A tyrosine on one helix of the target, bacterial anthranilate synthase component 2, is the landmark of this site: both contacting helices of the 64-residue starting minibinder reach it.

Target sequence: MIILIDNYDSFTYNIYHYLGELGAKVKVYRNDKITIEQIINLKPKSIILSPGPCTPDEAGICIDLVKNLYKKYSILGICLGHQSIGQAFGANIIKCDEIMHGKISKITHYNNKIFNKIKKDFYATRYHSLIIKNSTIHKDFKIIAKTKNNIIMGIAHKRYELYGLQFHPESIGSEDGKQIFKNYLKIINYDS

Starting binder: MIKEILEEIYKAVKNGKGTYKSLLRKLKKFAELYEEYFPELSEEEQEEIYDLLFKFIKQLEKKQ

Backbone model:
């Protein structure tokens, strides 16, 4: 069973339906309606952090969840969830020079296993005004995807199965999105 | 129009109609339509659809 933390974002349902299509059992909790102890008692296979409005400071349990649980459970963060992972490890979340509201961008990945069977250069939807400042990314993370103008689009912890994606794999405009969720389920050995 | 489509799907699942798989397919079709119209929706319309989607997902969880 996967816990999906909803940051009050309507695209949470896109994440839900892709995981369901791939055979995962998913339980959704709002970011302010579950505690760390409750998460542990649910014994999830992994935790996914949804997109959402505002900053990681307003994303309920997300920062605390990452800080306390990243060694115990795999965590995947999308957009706001990605930013919450970065900030949990001390990265600065800054305004992007260009506000992205449903724009499709070309993204280059660097062969992380979450991108298995995905072209090196692929297209994905972006809905964000905030980004992780490159120079502030924690030393225990590697950058696994970027735009041409050097905006971080993906991060992975060097030791734990802890991933952040700034773009929206759950969007219909992100042609490879289902494959990314399939790769993630393989990484965590879902149904193994 | 978009909200009404979701209201019909939600009403069906609340009344016990549909299997998990069939309702998941309906959610997928709704997602395709919703994302196409999303840029044209007001913040109020987006909030109303979010509230209904959350309720729908909680009903769908019961059928897993």
């Amino acid at each position: 069973m996967i816990i999906l933390i909803d940051n009050y974002d309507s695209f949470t349902y896109n994440i839900y339906h892709y995981l369901g299509e791939l055979g995962a059992k998913v339980k959704v909790y709002r970011n302010d309606k579950i505690t760390i102890e409750q998460i542990i008692n649910l014994k999830p296979k992994s935790i996914i952090l949804s997109p959402g409005p505002c900053t990681p400071d307003e994303a309920g349990i997300c920062i605390d969840l990452v800080k306390n649980l990243y060694k115990k459970y795999s965590i995947l963060g999308i957009c706001l969830g990605h930013q919450s992972i970065g900030q949990a490890f001390g990265a600065n979340i800054i305004k992007c020079d260009e506000i992205m509201h449903g724009k499709i961008s070309k993204i280059t990945h660097y062969n992380n296993k979450i991108f298995n069977k995905i072209k090196k250069d692929f297209y994905a939807t972006r809905y964000h005004s905030l980004i992780i400042k490159n120079s502030t990314i924690h030393k225990d993370f590697k950058i696994i995807a970027k735009t041409k103008n050097n905006i971080i689009m993906g991060i992975a912890h060097k030791r734990y199965e802890l991933y952040g994606l700034q773009f929206h794999p759950e969007s219909i405009g992100s042609e490879d999105g289902k494959q990314i969720f399939k790769n993630y389920l393989k990484i965590i050995n879902y149904d193994s | 129009m978009i909200k009404e489509i979701l209201e019909e799907i939600y009403k069906a699942v609340k009344n016990g109609k549909g299997t998990y798989k069939s309702l998941l397919r309906k959610l997928k079709k709704f997602a395709e339509l919703y994302e196409e119209y999303f840029p044209e929706l007001s913040e109020e319309e987006q909030e109303e659809i979010y509230d209904l989607l959350f309720k729908f997902i909680k009903q769908l969880e019961k059928k897993q």

That tyrosine is target Y16. Every structure and binding outcome here is computed, not measured. Replacements are always in the binder, and each round builds on the current lead, initially the starting design.

## Round 1: Y20G/E35L

In this binder, Y20G/E35L is predicted to reduce binding sharply. On helix 2, binder E35 hydrogen-bonds to target S171 and the I172 backbone, which leucine's side chain cannot do. Binder Y20 only grazes the target, though glycine could weaken its helix. The variant has no reliable pose, so both explanations are inferences.

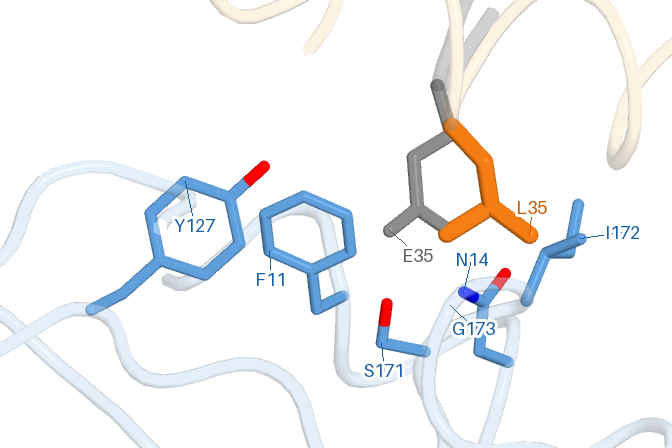
E35L near target F11, S171 and I172, with the old side chain gray, the new one orange and target residues blue. In every panel, a dashed line is a polar contact in that particular model; the discussion ignores those that don't recur across predictions.

## Round 2: L24F/Y34F

Next is L24F/Y34F. Predicted call: much weaker binding. Binder L24 nestles among target Y16, H17, G20 and E21, where phenylalanine may be too bulky. Y34F removes the hydroxyl that bonds to target S10. No dependable complex emerges to show the new contacts.

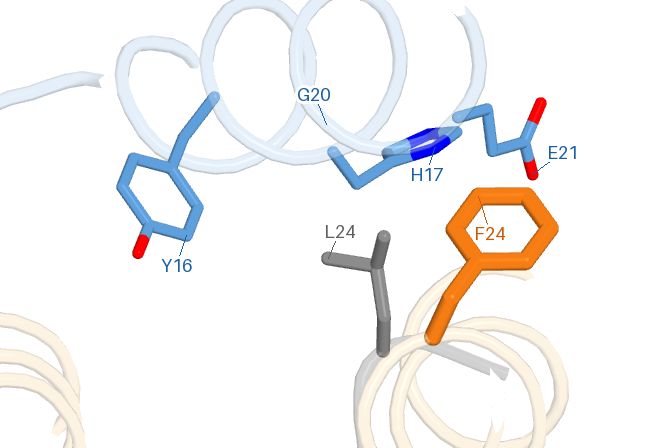
L24F beside target Y16, H17, G20 and E21.

## Round 3: Y50E/Q64Y

With Y50E/Q64Y in place, the modelled binder engages the target less well than the current lead. On helix 3, binder Y50 lies over target D6, Y8, D9 and S10, hydrogen-bonding to D6 and R30. Glutamate reaches only S10, which binder Y34 lets go. The terminal Y64 keeps glutamine's hydrogen bonds, so suspicion falls on trading a ring for a negative charge near two aspartates.

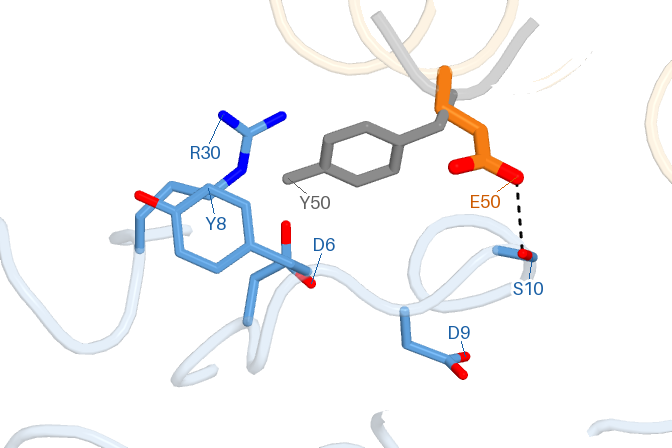
Y50E among target D6, Y8, D9, S10 and R30.

## Round 4: I57F/E61N

For predicted binding, I57F/E61N leaves the binder far inferior to the current lead. Binder I57 fits against target Y13, Y16 and V28, while E61 bonds to the V28 backbone. A ring may crowd that space and asparagine may fall short, but the variant's placement is too uncertain to tell.

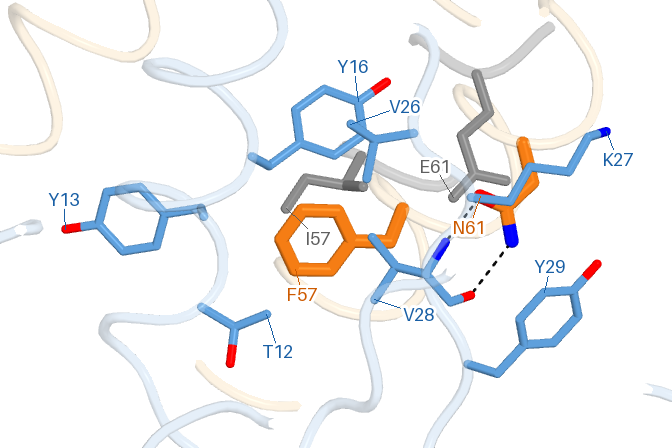
I57F/E61N near target Y13, Y16, K27 and V28.

## Round 5: E32Y/Y34N

Here, E32Y/Y34N greatly reduces computed binding. Binder E32 rests on target I172, and binder Y34 on target S10. The shorter asparagine plausibly gives up the ring's packing, though without a trustworthy pose neither replacement can be singled out.

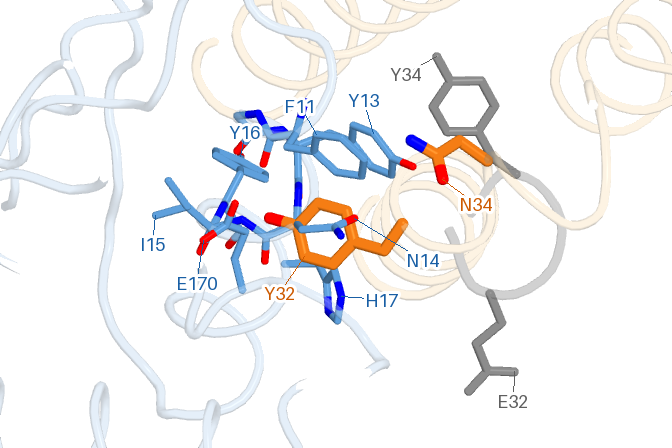
E32Y/Y34N with target F11, Y13, N14 and H17.

## Round 6: K28H/E32M

For K28H/E32M, the prediction is weaker binding. Binder K28 forms a salt bridge with target E21. Histidine, shorter and mostly neutral, hydrogen-bonds to target H17 instead. Since binder M32 still meets target I172, the lost charge pair is the likelier cause.

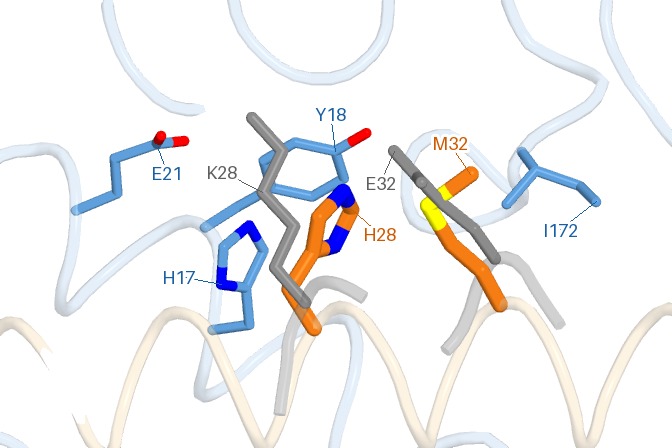
K28H/E32M beside target H17, E21 and I172.

## Round 7: Y34S/L53A

With Y34S/L53A, the target is expected to be held less well than by the current lead. Binder S34 bonds to target Y13 rather than S10, and binder F38 loses target F11. Binder A53 still touches Y13, but the smaller side chains probably fill the interface less snugly.

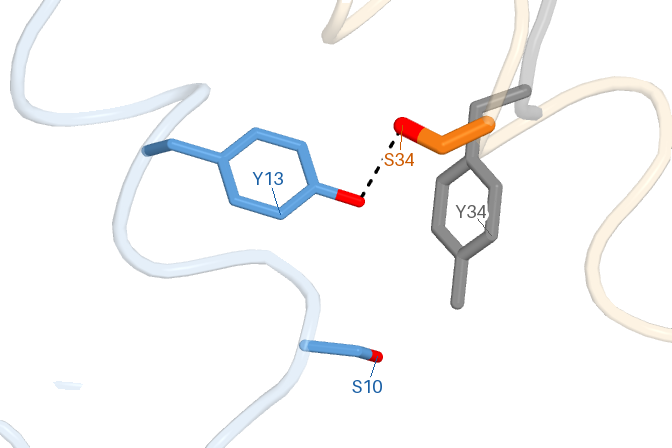
Y34S with target S10 and Y13.

## Round 8: L24V/E61R

As modelled, L24V/E61R makes a far poorer binder than the current lead, with no convincing docked arrangement. Valine has less reach than leucine toward the target helix around H17 and G20. Arginine puts a positive charge where binder E61 lies against target K27. Either could hurt.

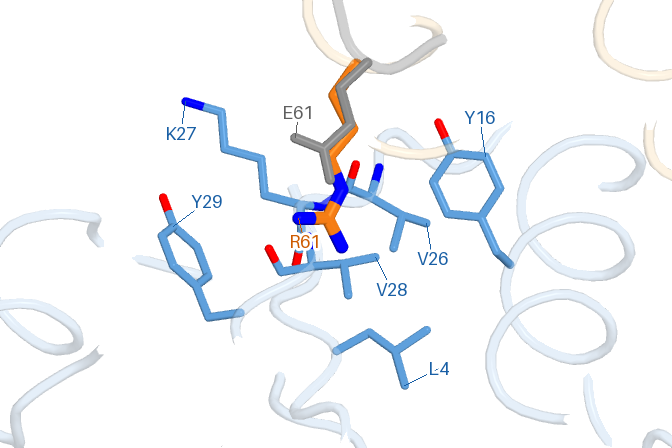
E61R near target Y16, K27 and V28.

## Round 9: L27Q/L60F

In this binder, L27Q/L60F cuts predicted binding steeply. Binder L27 leans on target H17, and binder L60 on target Y16. Added polarity at the first or bulk at the second may spoil these hydrophobic contacts, but the new side chains cannot be placed reliably.

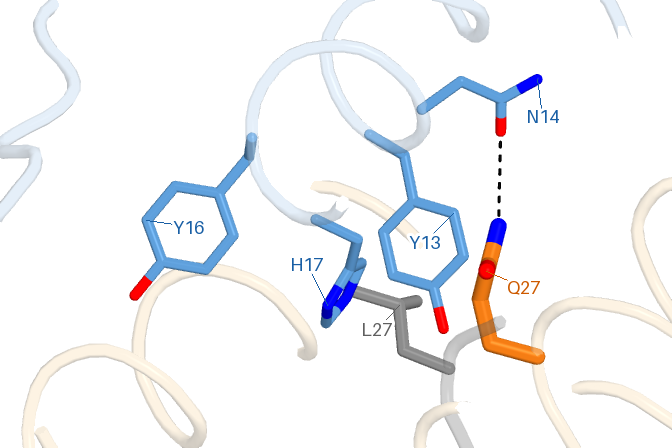
L27Q near target Y13, Y16 and H17.

## Round 10: E32R/L60G

On to E32R/L60G. Predicted call: reduced binding. Binder R32 keeps the contact with target I172, whereas G60 scarcely reaches target Y16. The backbone of binder E61 gains a hydrogen bond to Y16, perhaps too little to offset lost packing and a more flexible helix.

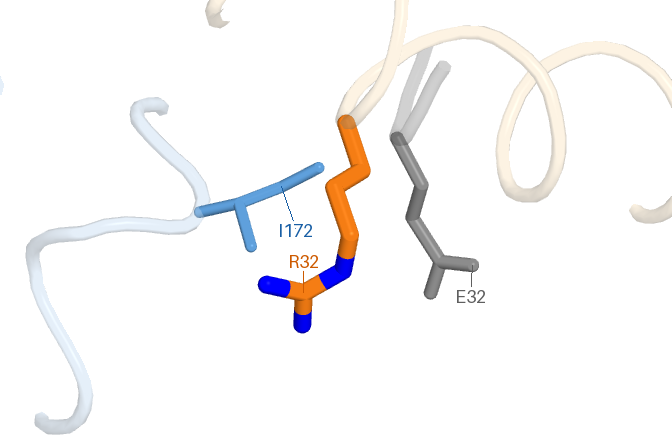
E32R beside target I172.

## Round 11: E35M/L60Y

With E35M/L60Y in place, computed engagement is far worse than for the current lead, and no credible pose appears. Methionine cannot reproduce binder E35's hydrogen bonds to the target S171–I172 loop. That echoes round 1, although tyrosine could also crowd target Y16.

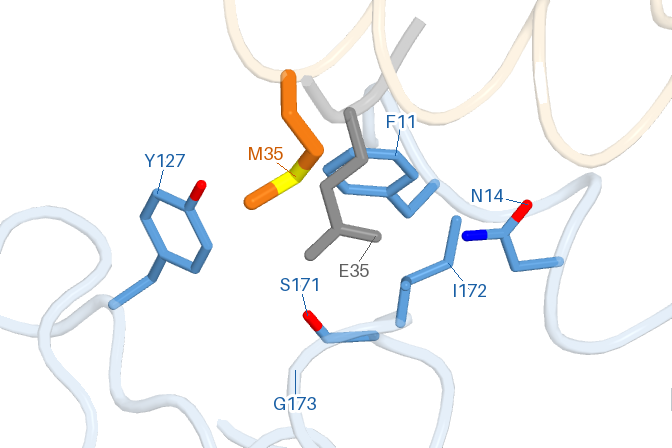
E35M near target F11, Y127, S171 and I172.

## Round 12: A31G/D51E

In terms of predicted binding, A31G/D51E makes the binder superior to the current lead. Binder A31 only brushes target N14 and H17, while G31 makes a backbone hydrogen bond to target Y13. Binder D51 hardly reaches target R30, but glutamate, one carbon longer, forms a salt bridge. Closer approach, longer reach or both may explain the gain, and both replacements carry forward.

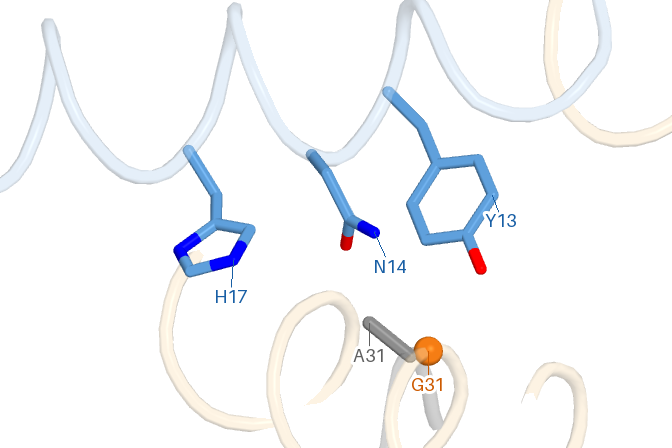
A31G beside target Y13, N14 and H17.

## Round 13: L53Q/F54Y

Here, L53Q/F54Y leaves predicted binding about the same. Binder Q53 keeps target Y13 and adds a hydrogen bond to target S10, while the ring at 54 stays on target R30. Binder F30 picks up target Y13, but binder Y34 loses it, and both Y34 and F38 leave target F11. The changes seem to cancel, and the current lead stays.

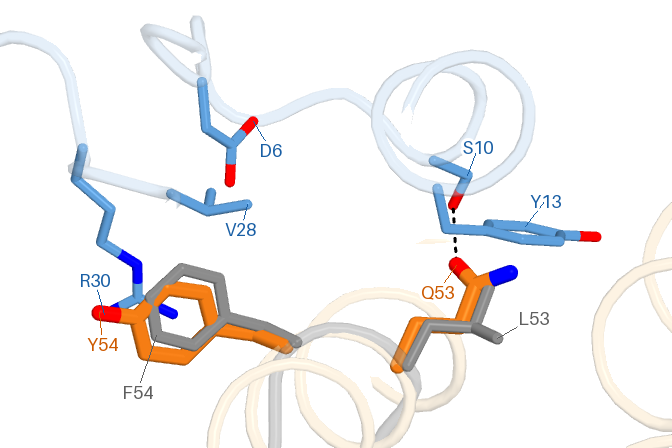
L53Q/F54Y with target S10, Y13 and R30.

## Round 14: F54Y/I57V

For F54Y/I57V, the prediction is enhanced binding. Binder Y54 now touches target Y13 as well as R30, and the smaller V57 releases target V28 while keeping Y13 and Y16. Elsewhere, binder L27 trades target Y13 for Y16, and binder E35 gains packing and a hydrogen bond with target Y127.

The bonds from binder G31 to target Y13 and binder Y34 to target S10 disappear, so neither looks essential. The helices may be settling differently, with neither replacement clearly responsible. Both join the current lead.

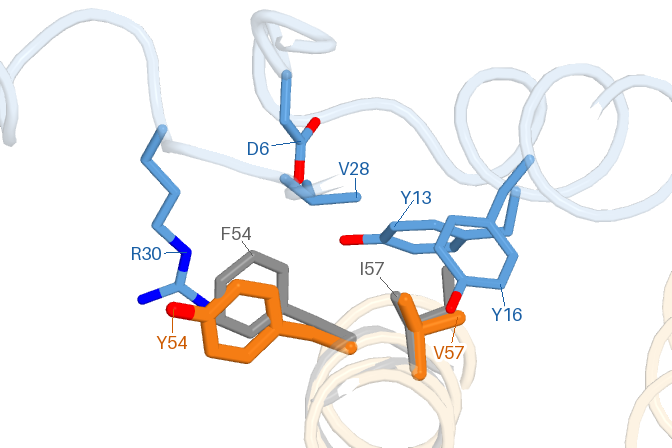
F54Y/I57V among target Y13, Y16, V28 and R30.

## Round 15: F38Y/E61R

With F38Y/E61R, the modelled grip is weaker than the current lead's. Binder F38 now sits against target H101 and Y127, and tyrosine retains only Y127. Binder R61 keeps its bond to the target V28 backbone but leaves Y16 and K27, possibly through charge repulsion. Binder K58 loses its own V28 bond, and E35 its packing on target Y127. New contacts from binder L27 to target Y13 and binder E35 to target N14 apparently do not compensate.

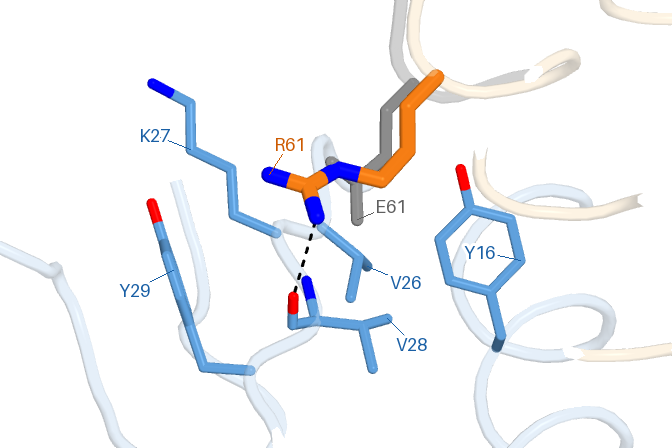
E61R beside target Y16, K27 and V28.

## Round 16: F38V/V57I

By prediction, F38V/V57I makes the binder inferior to the current lead. Binder V38 has no lasting hold on target H101 or Y127, and binder E35 also loses Y127. Binder I57 regains target V28, while target Y13 gains binder L27 and Y34 but loses Y50. Removing the ring is a plausible cause, though reversing I57V may contribute.

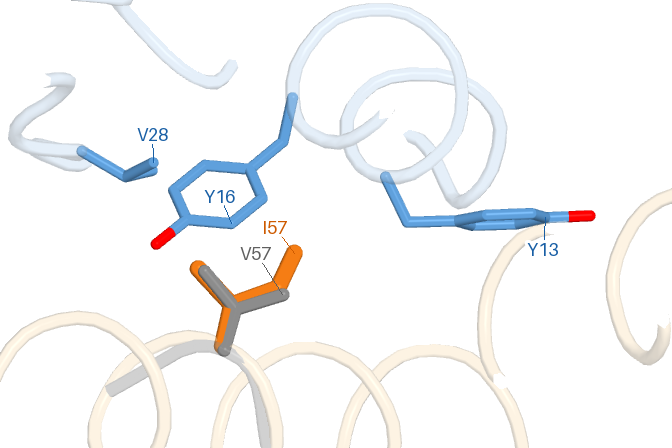
V57I with target Y13, Y16 and V28.

## What this target wants

The best design comes from round 14. It carries A31G/D51E/F54Y/I57V, has a confidently modelled interface and is predicted to bind far better than the start.

Final binder: MIKEILEEIYKAVKNGKGTYKSLLRKLKKFGELYEEYFPELSEEEQEEIYELLYKFVKQLEKKQ

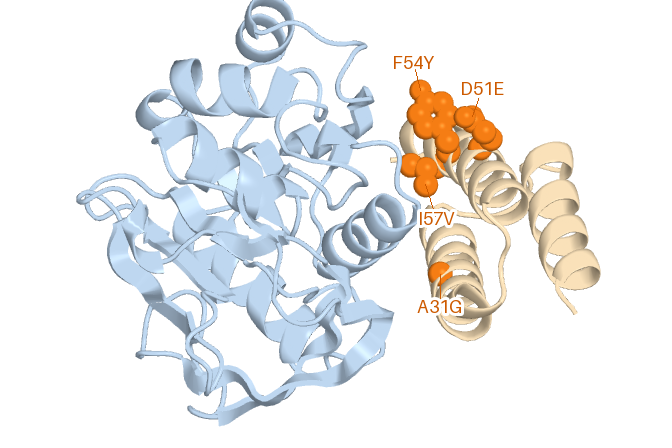
The final complex, with the target pale blue, the binder pale orange and A31G/D51E/F54Y/I57V marked by orange spheres.

Because the replacements come in pairs, single-position preferences are inferences. On binder helix 2, the predictions favor leucines at 24 and 27 against target Y16 and H17, and lysine at 28 opposite target E21. They also favor an aromatic at 34 over target S10 and F11, glutamate at 35 for target Y127, S171 and I172, and phenylalanine at 38 beside target H101 and Y127.

On helix 3, they favor tyrosine at 50 bonding to target D6 and R30, and glutamate at 51 reaching R30, alongside glycine at 31 on the neighboring helix. Binder Y54, V57 and L60 together cover target Y13 and Y16, while binder E61 suits target K27 and the V28 backbone.

The predictions argue against making binder 35 hydrophobic, 50 acidic or 61 positive, against shrinking the rings at 34 and 38, and against putting aromatics at 24, 57 or 60.